User: One leucine on the antitoxin HigA-1 lies where a designed nanobody's CDR1, CDR3 and framework all meet the target.

The target sequence is: MNKLENIHPGEILQQEFLVPLGISAYRLSKETFIPQTRISEIIKGRRRITADTALRLSKYFGTSAKFWMGLQDDYDLEEEREQQKDELDNIKPIEQNAA

The starting nanobody is: QVQLQESGGGLVQPGSSLRLSCAASGFTYDDLAAHWVRQAPGKGPEWVSIISDEDGYTNYATSVKGRFSISRDNPSKTLYLQMNSLRPEDSAVYYCARLDSYYDSSRGRTRYGLYRGQGTQVTVSS

Predicted structure:
Amino acid sequence: MNKLENIHPGEILQQEFLVPLGISAYRLSKETFIPQTRISEIIKGRRRITADTALRLSKYFGTSAKFWMGLQDDYDLEEEREQQKDELDNIKPIEQNAA
Amino acid sequence: QVQLQESGGGLVQPGSSLRLSCAASGFTYDDLAAHWVRQAPGKGPEWVSIISDEDGYTNYATSVKGRFSISRDNPSKTLYLQMNSLRPEDSAVYYCARLDSYYDSSRGRTRYGLYRGQGTQVTVSS
Repeated sequence: MNKLENIHPGEILQQEFLVPLGISAYRLSKETFIPQTRISEIIKGRRRITADTALRLSKYFGTSAKFWMGLQDDYDLEEEREQQKDELDNIKPIEQNAA
Repeated sequence: QVQLQESGGGLVQPGSSLRLSCAASGFTYDDLAAHWVRQAPGKGPEWVSIISDEDGYTNYATSVKGRFSISRDNPSKTLYLQMNSLRPEDSAVYYCARLDSYYDSSRGRTRYGLYRGQGTQVTVSS
């Protein structure tokens, strides 16, 4: 099985919202007051979604803010899991006391 | 299984009115906004209107503001678009779209996406 690629929240914004709704990055910027360069960097996967951005996107698209924050959290956790796999595998759960 | 069915389209003359309906069933979440989107032949999709479940907020594309009205009948889960003063440039296939979640087995995670039906054709010609 091929390794699954991690999905940046910017890909979700572009492919699941902007494209199907026919909304340009320029229009998104104008109507949410997020700088267009910030939107572009998010879409390209170069910039994380902050709480401020999540609140603006949630209002604009009718989602919860936690939807956007959750996408970012999922991305960050998967990236870190891949980078630190060997070290994380060496951390053992806290042992229960012997009876 | 999510099902969306648009209806109410037709061929009309400029200045006419039409009311589109969208019947929805099978949605996992009930707090998501609903949208109308239209697409003319050879063009990309164009957002038309939103209604939010949370507070009943509505908004419209500038090109239709003042002429179109979005509404919802909560008992029947039916979304409506009242289109008045229709113009030839309003000709398009109209889709209702709703956010819903689904489990993406190829990625092993829950995803959200816009779900839409087959659409209903509106043609405005003199």

How do they fit together?

Advisor: That leucine is target Leu21, touched by binder His35, Trp47 and Leu114. Nearby, binder Leu99 meets target Phe17, and binder Tyr112 meets target Phe67. Numbering runs sequentially along each chain, without an antibody scheme. Every structure and every effect on binding here comes from computation rather than measurement. Each design is compared with the reference, meaning the best one so far.

User: Binder Tyr29, in CDR1, has no consistent contact with the target. What does Tyr29Ser do?

Advisor: It is predicted to be tolerated, with essentially no change, and the starting design stays the reference. Serine finds no steady partner either, which probably explains the indifference.

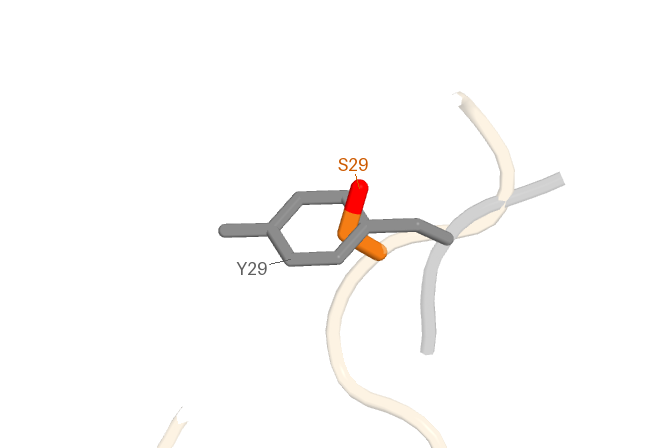
Tyr29Ser is shown with the old side chain gray and the new one orange; target residues, otherwise blue, are too distant to be drawn. Throughout, dashed lines are the polar contacts of just the one model drawn; only those that persist from model to model count as bonds in the text.

User: In CDR3, binder Leu114 rests against target Leu21. What about Leu114Gly?

Advisor: This substitution is predicted to be damaging. The nanobody can no longer be placed reliably, perhaps because removing the side chain gives up a hydrophobic contact between the leucines.

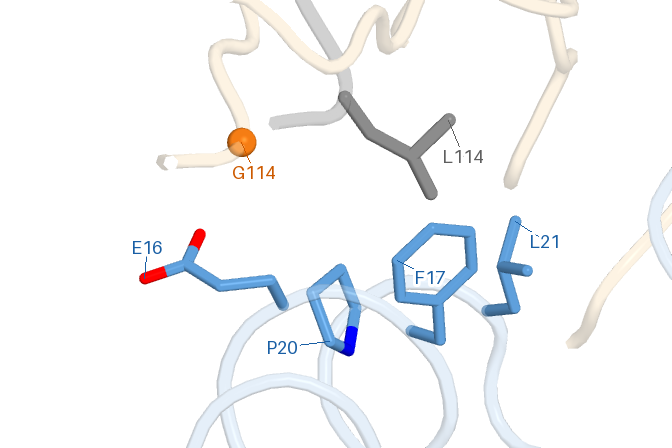
Leu114Gly is shown with target Glu16, Phe17, Pro20 and Leu21.

User: Binder His35, in CDR1, also touches target Leu21. How does His35Tyr fare?

Advisor: Tyrosine is predicted to be tolerated but about neutral, so it is not kept. It touches target Leu21 and Phe61 and hydrogen-bonds to the latter's backbone. Binder Ile50, Ser52 and Glu54 gain contacts with target Phe61, Gly62 and Ser64, respectively. A polar ring seems to fit here, although the added contacts bring no clear benefit.

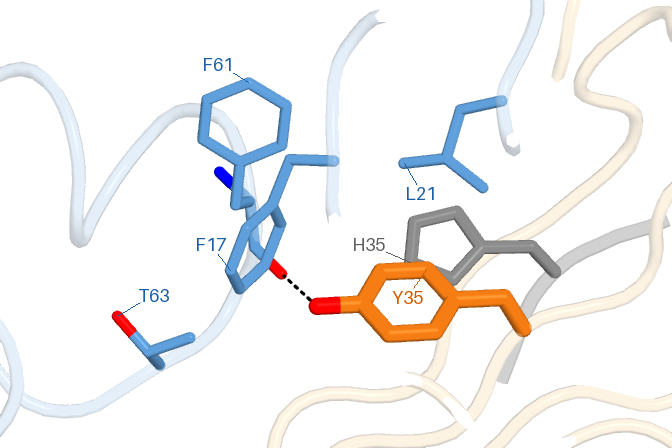
His35Tyr appears with target Phe17, Leu21, Phe61 and Thr63.

User: And Ala33Ser, where the CDR1 alanine sits against target Gly62?

Advisor: The predicted effect is damaging, and the binding orientation becomes uncertain. A hydroxyl may be hard to accommodate in a close fit that suits a methyl group.

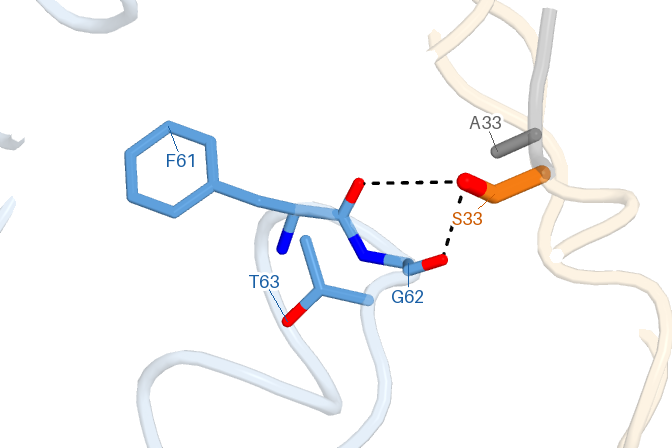
Ala33Ser is drawn beside target Phe61, Gly62 and Thr63.

User: Back at the histidine beside target Leu21, what does His35Phe give?

Advisor: It is predicted to be damaging, with no dependable placement on the target. Histidine and tyrosine side chains can both form hydrogen bonds and phenylalanine cannot, which suggests that this position needs a polar group on its ring.

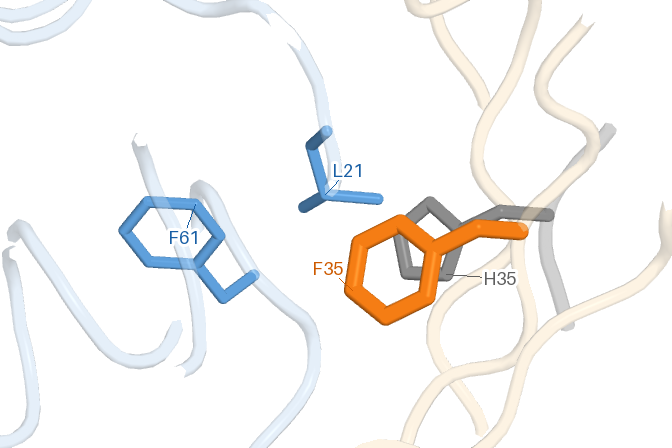
His35Phe is shown with target Leu21 and Phe61.

User: What if Ala33Tyr replaces the methyl group facing target Gly62?

Advisor: That design is predicted to be damaging too. No convincing complex emerges, plausibly because a large ring lacks room so near the target's backbone.

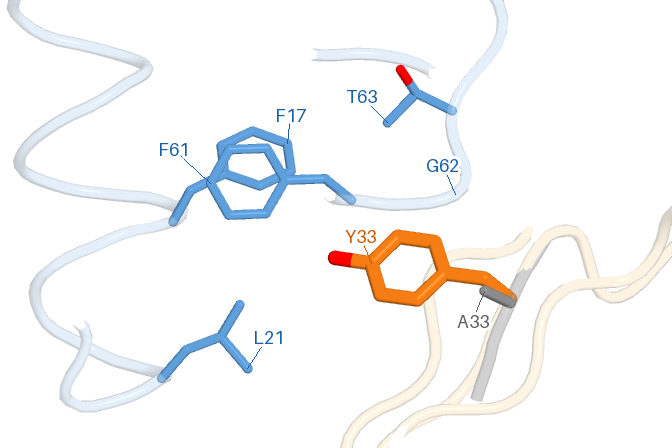
Ala33Tyr is laid onto the earlier design's pose, with target Phe17, Leu21, Phe61, Gly62 and Thr63.

User: How about Leu114Arg, at the contact with target Leu21?

Advisor: Arginine is predicted to be damaging and leaves the pose unresolved. The likely cost is putting a charge against a hydrophobic surface.

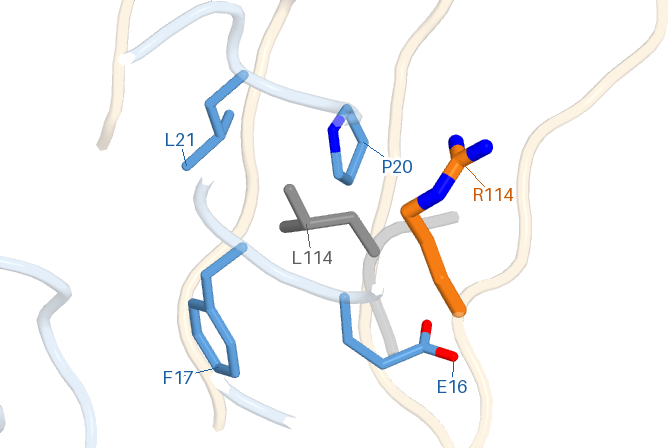
Leu114Arg appears with target Glu16, Phe17, Pro20 and Leu21.

User: And Leu114Ala, facing that same target leucine?

Advisor: Again the substitution is predicted to be damaging, and the pose is unreliable. Together with glycine and arginine, alanine suggests that this position needs enough reach as well as nonpolar character.

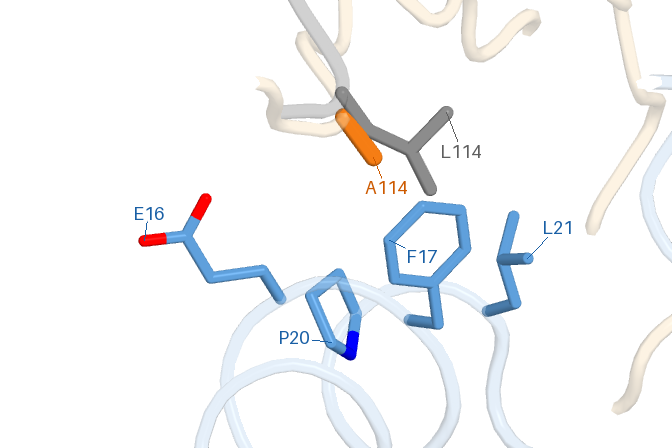
Leu114Ala is drawn with target Glu16, Phe17, Pro20 and Leu21.

User: Binder Ile50, in CDR2, only grazes target Tyr60, Phe61 and Gly62. What happens with Ile50Trp?

Advisor: It is predicted to be strongly advantageous, and this design becomes the reference. Tryptophan lies against those same residues and hydrogen-bonds to the backbone of target Tyr60. Binder Ala33, His35 and Ser52 also gain contacts with target Thr63, Phe61 and Gly62, respectively. The broad ring probably fills space that isoleucine leaves open where the target's helix turns into a loop, helping its neighbors settle.

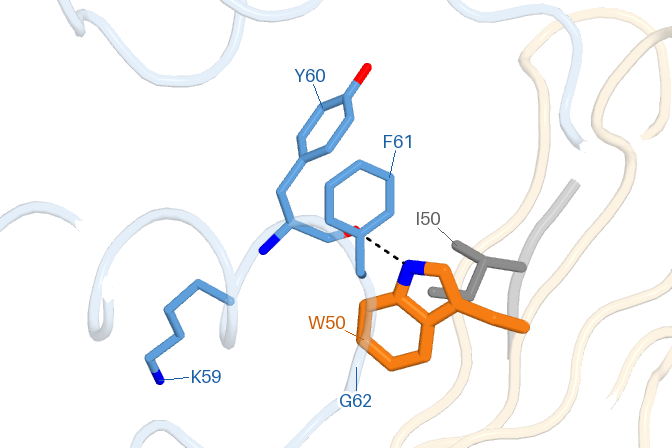
Ile50Trp is shown with target Lys59, Tyr60, Phe61 and Gly62.

User: With Trp50 in the binder, its CDR3 residue Leu99 touches target Phe17 and Phe67. What does Leu99Ala do?

Advisor: The change is predicted to be severely damaging. The nanobody has no well-defined position, presumably because alanine is too short to bridge those aromatic rings.

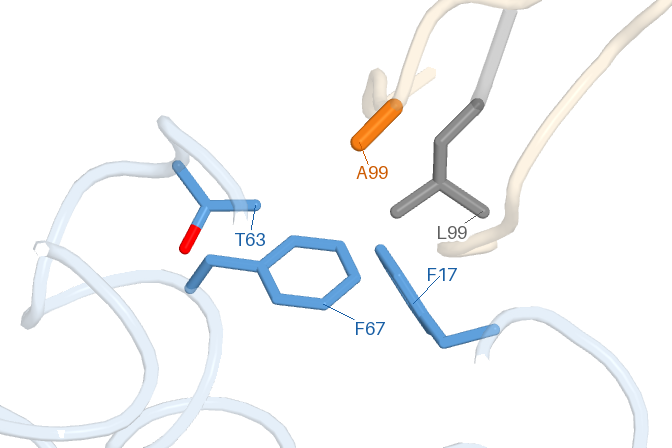
Leu99Ala appears with target Phe17, Thr63 and Phe67.

User: Binder His35 now touches target Leu21 and Phe61 and hydrogen-bonds to the latter's backbone. What about His35Ile?

Advisor: Isoleucine is predicted to be very damaging, with no trustworthy pose. Like phenylalanine, it cannot supply that hydrogen bond, and its branched shape may also fit poorly.

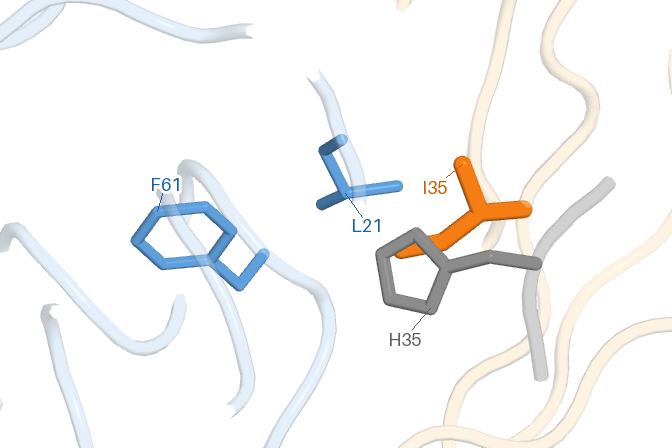
His35Ile is drawn beside target Leu21 and Phe61.

User: In this reference, binder Ala33 meets target Gly62 and Thr63. How does Ala33His compare?

Advisor: It is predicted to be highly damaging. Histidine keeps both contacts and binder Arg111 reaches target Ile7, but binder Asp53 loses its contact with target Thr63 and its hydrogen bond to the backbone of target Ser64. These shifts do not clearly explain so large an effect. Crowding is a reasonable inference, since serine, tyrosine and histidine are all larger than alanine.

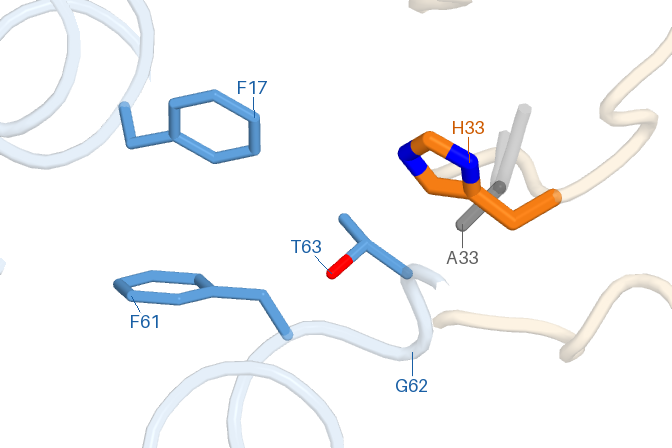
Ala33His is shown with target Phe17, Phe61, Gly62 and Thr63.

User: Binder Trp50 covers target Tyr60, Phe61 and Gly62, with a hydrogen bond to the tyrosine's backbone. What follows from Trp50Phe?

Advisor: Phenylalanine is predicted to be advantageous and is carried forward in the new reference. It covers the same residues without the hydrogen bond. In CDR3, binder Arg107 gains contact with target Glu5 and a hydrogen bond to the backbone of target Asn6, while binder Arg111 meets target Ile7. Binder Asp53 lets go of target Thr63 and Ser64, and binder Arg109 loses its bond to the backbone of target Glu5. An aromatic face thus seems to matter more than tryptophan's hydrogen bond, and the smaller ring may let the nanobody seat better.

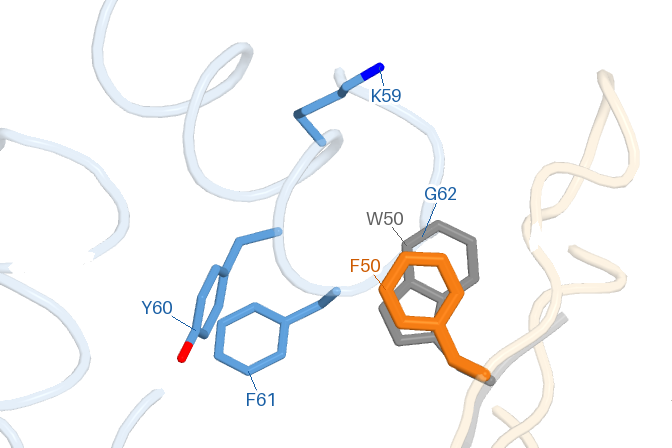
Trp50Phe appears with target Lys59, Tyr60, Phe61 and Gly62.

User: Binder Gly113, in CDR3, just brushes target Glu16. What does Gly113Lys do?

Advisor: It is predicted to be damaging. Despite its opposite charge, lysine hardly engages that glutamate. Binder Leu114 gains contact with target Pro20, but binder Arg107 loses its salt bridge to target Glu11, and binder Arg107 and Arg109 lose hydrogen bonds to the target backbone at Asn6 and Leu4, respectively. Adding a side chain may reshape the loop that presents these arginines.

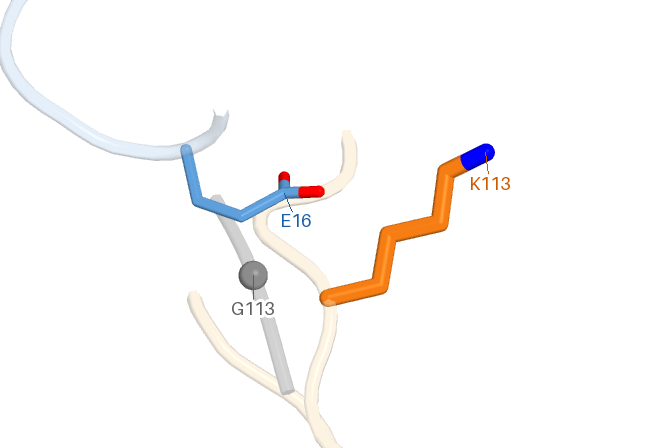
Gly113Lys is drawn with target Glu16.

User: Binder Arg109 forms a salt bridge with target Glu78, touches target Ile7, and hydrogen-bonds to target Asn6 and the backbone of target Leu4. What about Arg109Asn?

Advisor: The predicted result is strongly damaging. Asparagine holds no lasting contact, binder Arg107 loses interactions with target Glu5 and Asn6, and binder Arg111 loses its salt bridge to target Glu11. Arginine's length and charge probably anchor this whole stretch of CDR3.

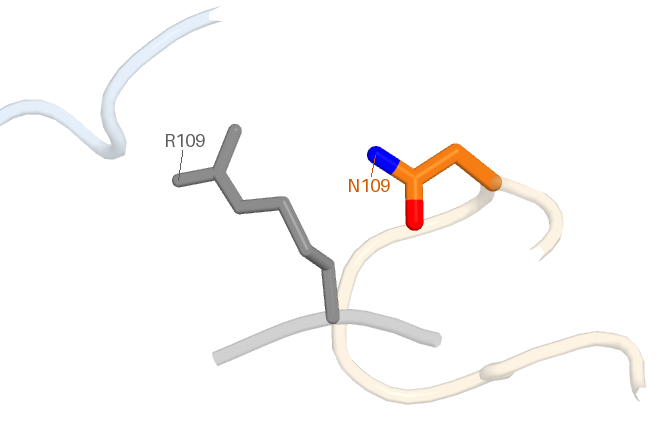
Arg109Asn is shown with the old binder laid onto the new pose and no target residue near enough to draw.

User: Binder Tyr29 leans on target Phe67 in the current reference. How does Tyr29Leu fare?

Advisor: Leucine is predicted to be damaging. It makes no steady target contact, and binder Arg109 no longer lies against target Asn6. The tyrosine ring appears useful once it reaches the target, which would explain why serine is tolerated in the starting design, where that contact is absent.

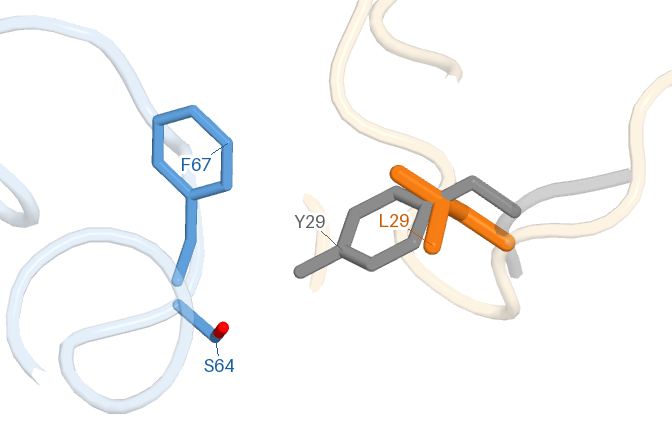
Tyr29Leu appears with target Ser64 and Phe67.

User: Binder Arg107 hydrogen-bonds to the target backbone at Glu5 and Asn6, touches target Ile7 and pairs with target Glu11. What does Arg107Asn give?

Advisor: It is predicted to be severely damaging. Asparagine merely skims target Leu4. Binder Arg109 trades its hold on target Asn6 for a bond to the backbone of target Glu5, and binder Arg111 loses a hydrogen bond to target Gln15. A short, neutral side chain apparently cannot sustain this polar network.

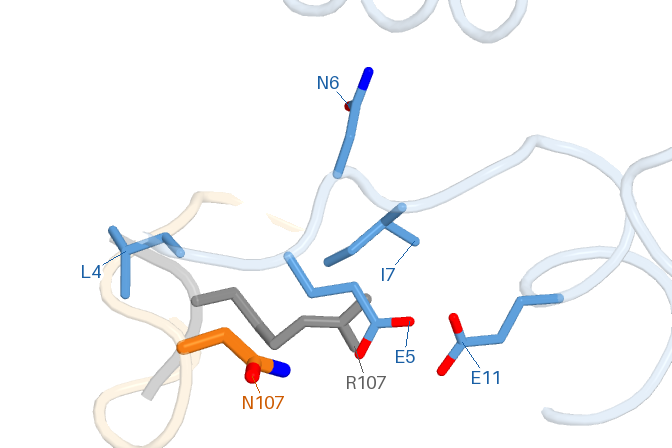
Arg107Asn is drawn with target Leu4, Glu5, Asn6, Ile7 and Glu11.

User: What about Leu99Trp, where the leucine meets target Phe17 and Phe67?

Advisor: Tryptophan is predicted to be very damaging here, and the complex becomes poorly defined. Since alanine also fares badly, the space probably suits a medium-sized hydrophobic side chain.

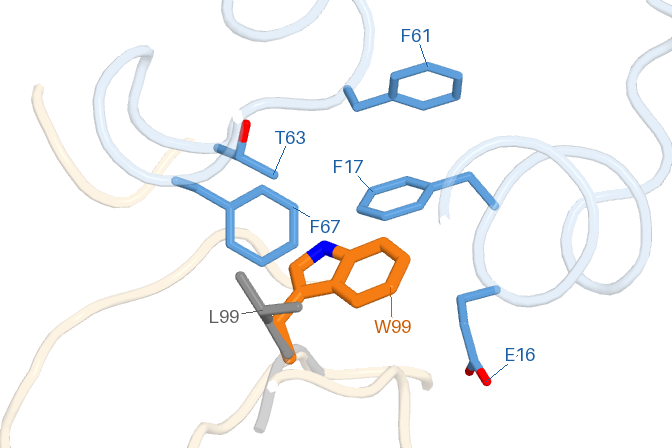
Leu99Trp is shown with target Glu16, Phe17, Phe61, Thr63 and Phe67.

User: And Gly113Ser, at the glancing contact with target Glu16?

Advisor: This substitution is predicted to be highly damaging. Serine scarcely reaches the glutamate. Binder Leu114 again gains target Pro20, while binder Arg107 loses contacts with target Glu5, Asn6 and Ile7. Both replacements disturb that arginine, suggesting that the loop depends on glycine's backbone freedom, though the contacts do not clearly explain why serine costs more than lysine.

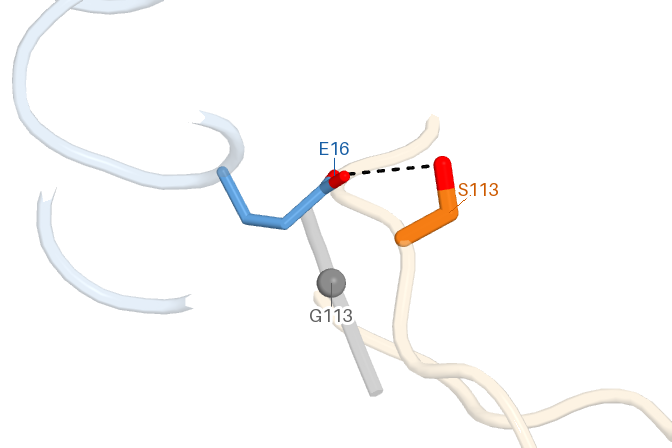
Gly113Ser appears beside target Glu16.

User: Which design is best overall?

Advisor: It is the one carrying only Ile50Phe, reached by way of tryptophan. Its predicted binding is far better than that of the starting design, and confidence in the modelled interface is moderate.

Its sequence is: QVQLQESGGGLVQPGSSLRLSCAASGFTYDDLAAHWVRQAPGKGPEWVSFISDEDGYTNYATSVKGRFSISRDNPSKTLYLQMNSLRPEDSAVYYCARLDSYYDSSRGRTRYGLYRGQGTQVTVSS

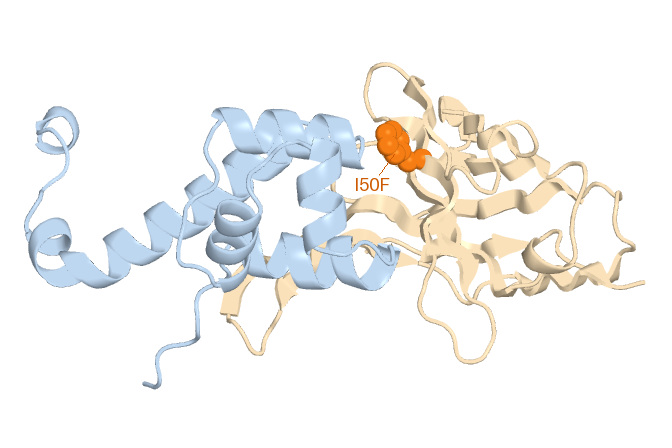
The whole final complex shows the target in pale blue and the binder in pale orange, with the Ile50Phe side chain as orange spheres.

User: What does this target want from a binder?

Advisor: The predictions favor an aromatic ring at binder position 50, with phenylalanine ahead of tryptophan, lying against target Tyr60, Phe61 and Gly62. They favor leucines at binder positions 99 and 114 over the hydrophobic patch of target Phe17, Leu21 and Phe67, and a ring that can hydrogen-bond at binder position 35. Binder Tyr29 looks worth keeping when it reaches target Phe67.

Beside that patch, long, positive side chains are favored at binder positions 107 and 109, where arginines grip the target's N-terminal backbone and pair with its Glu11 and Glu78. Binder Trp47, Arg111 and Tyr112 also line the modelled interface, but no substitution tests them.

The predictions argue against enlarging binder Ala33, giving Gly113 a side chain, making His35 nonpolar, resizing Leu99, shrinking or charging Leu114, or trading Arg107 or Arg109 for a short, neutral residue. They favor filling a loosely occupied spot with a flat ring while preserving the close fits and the loop shape around it.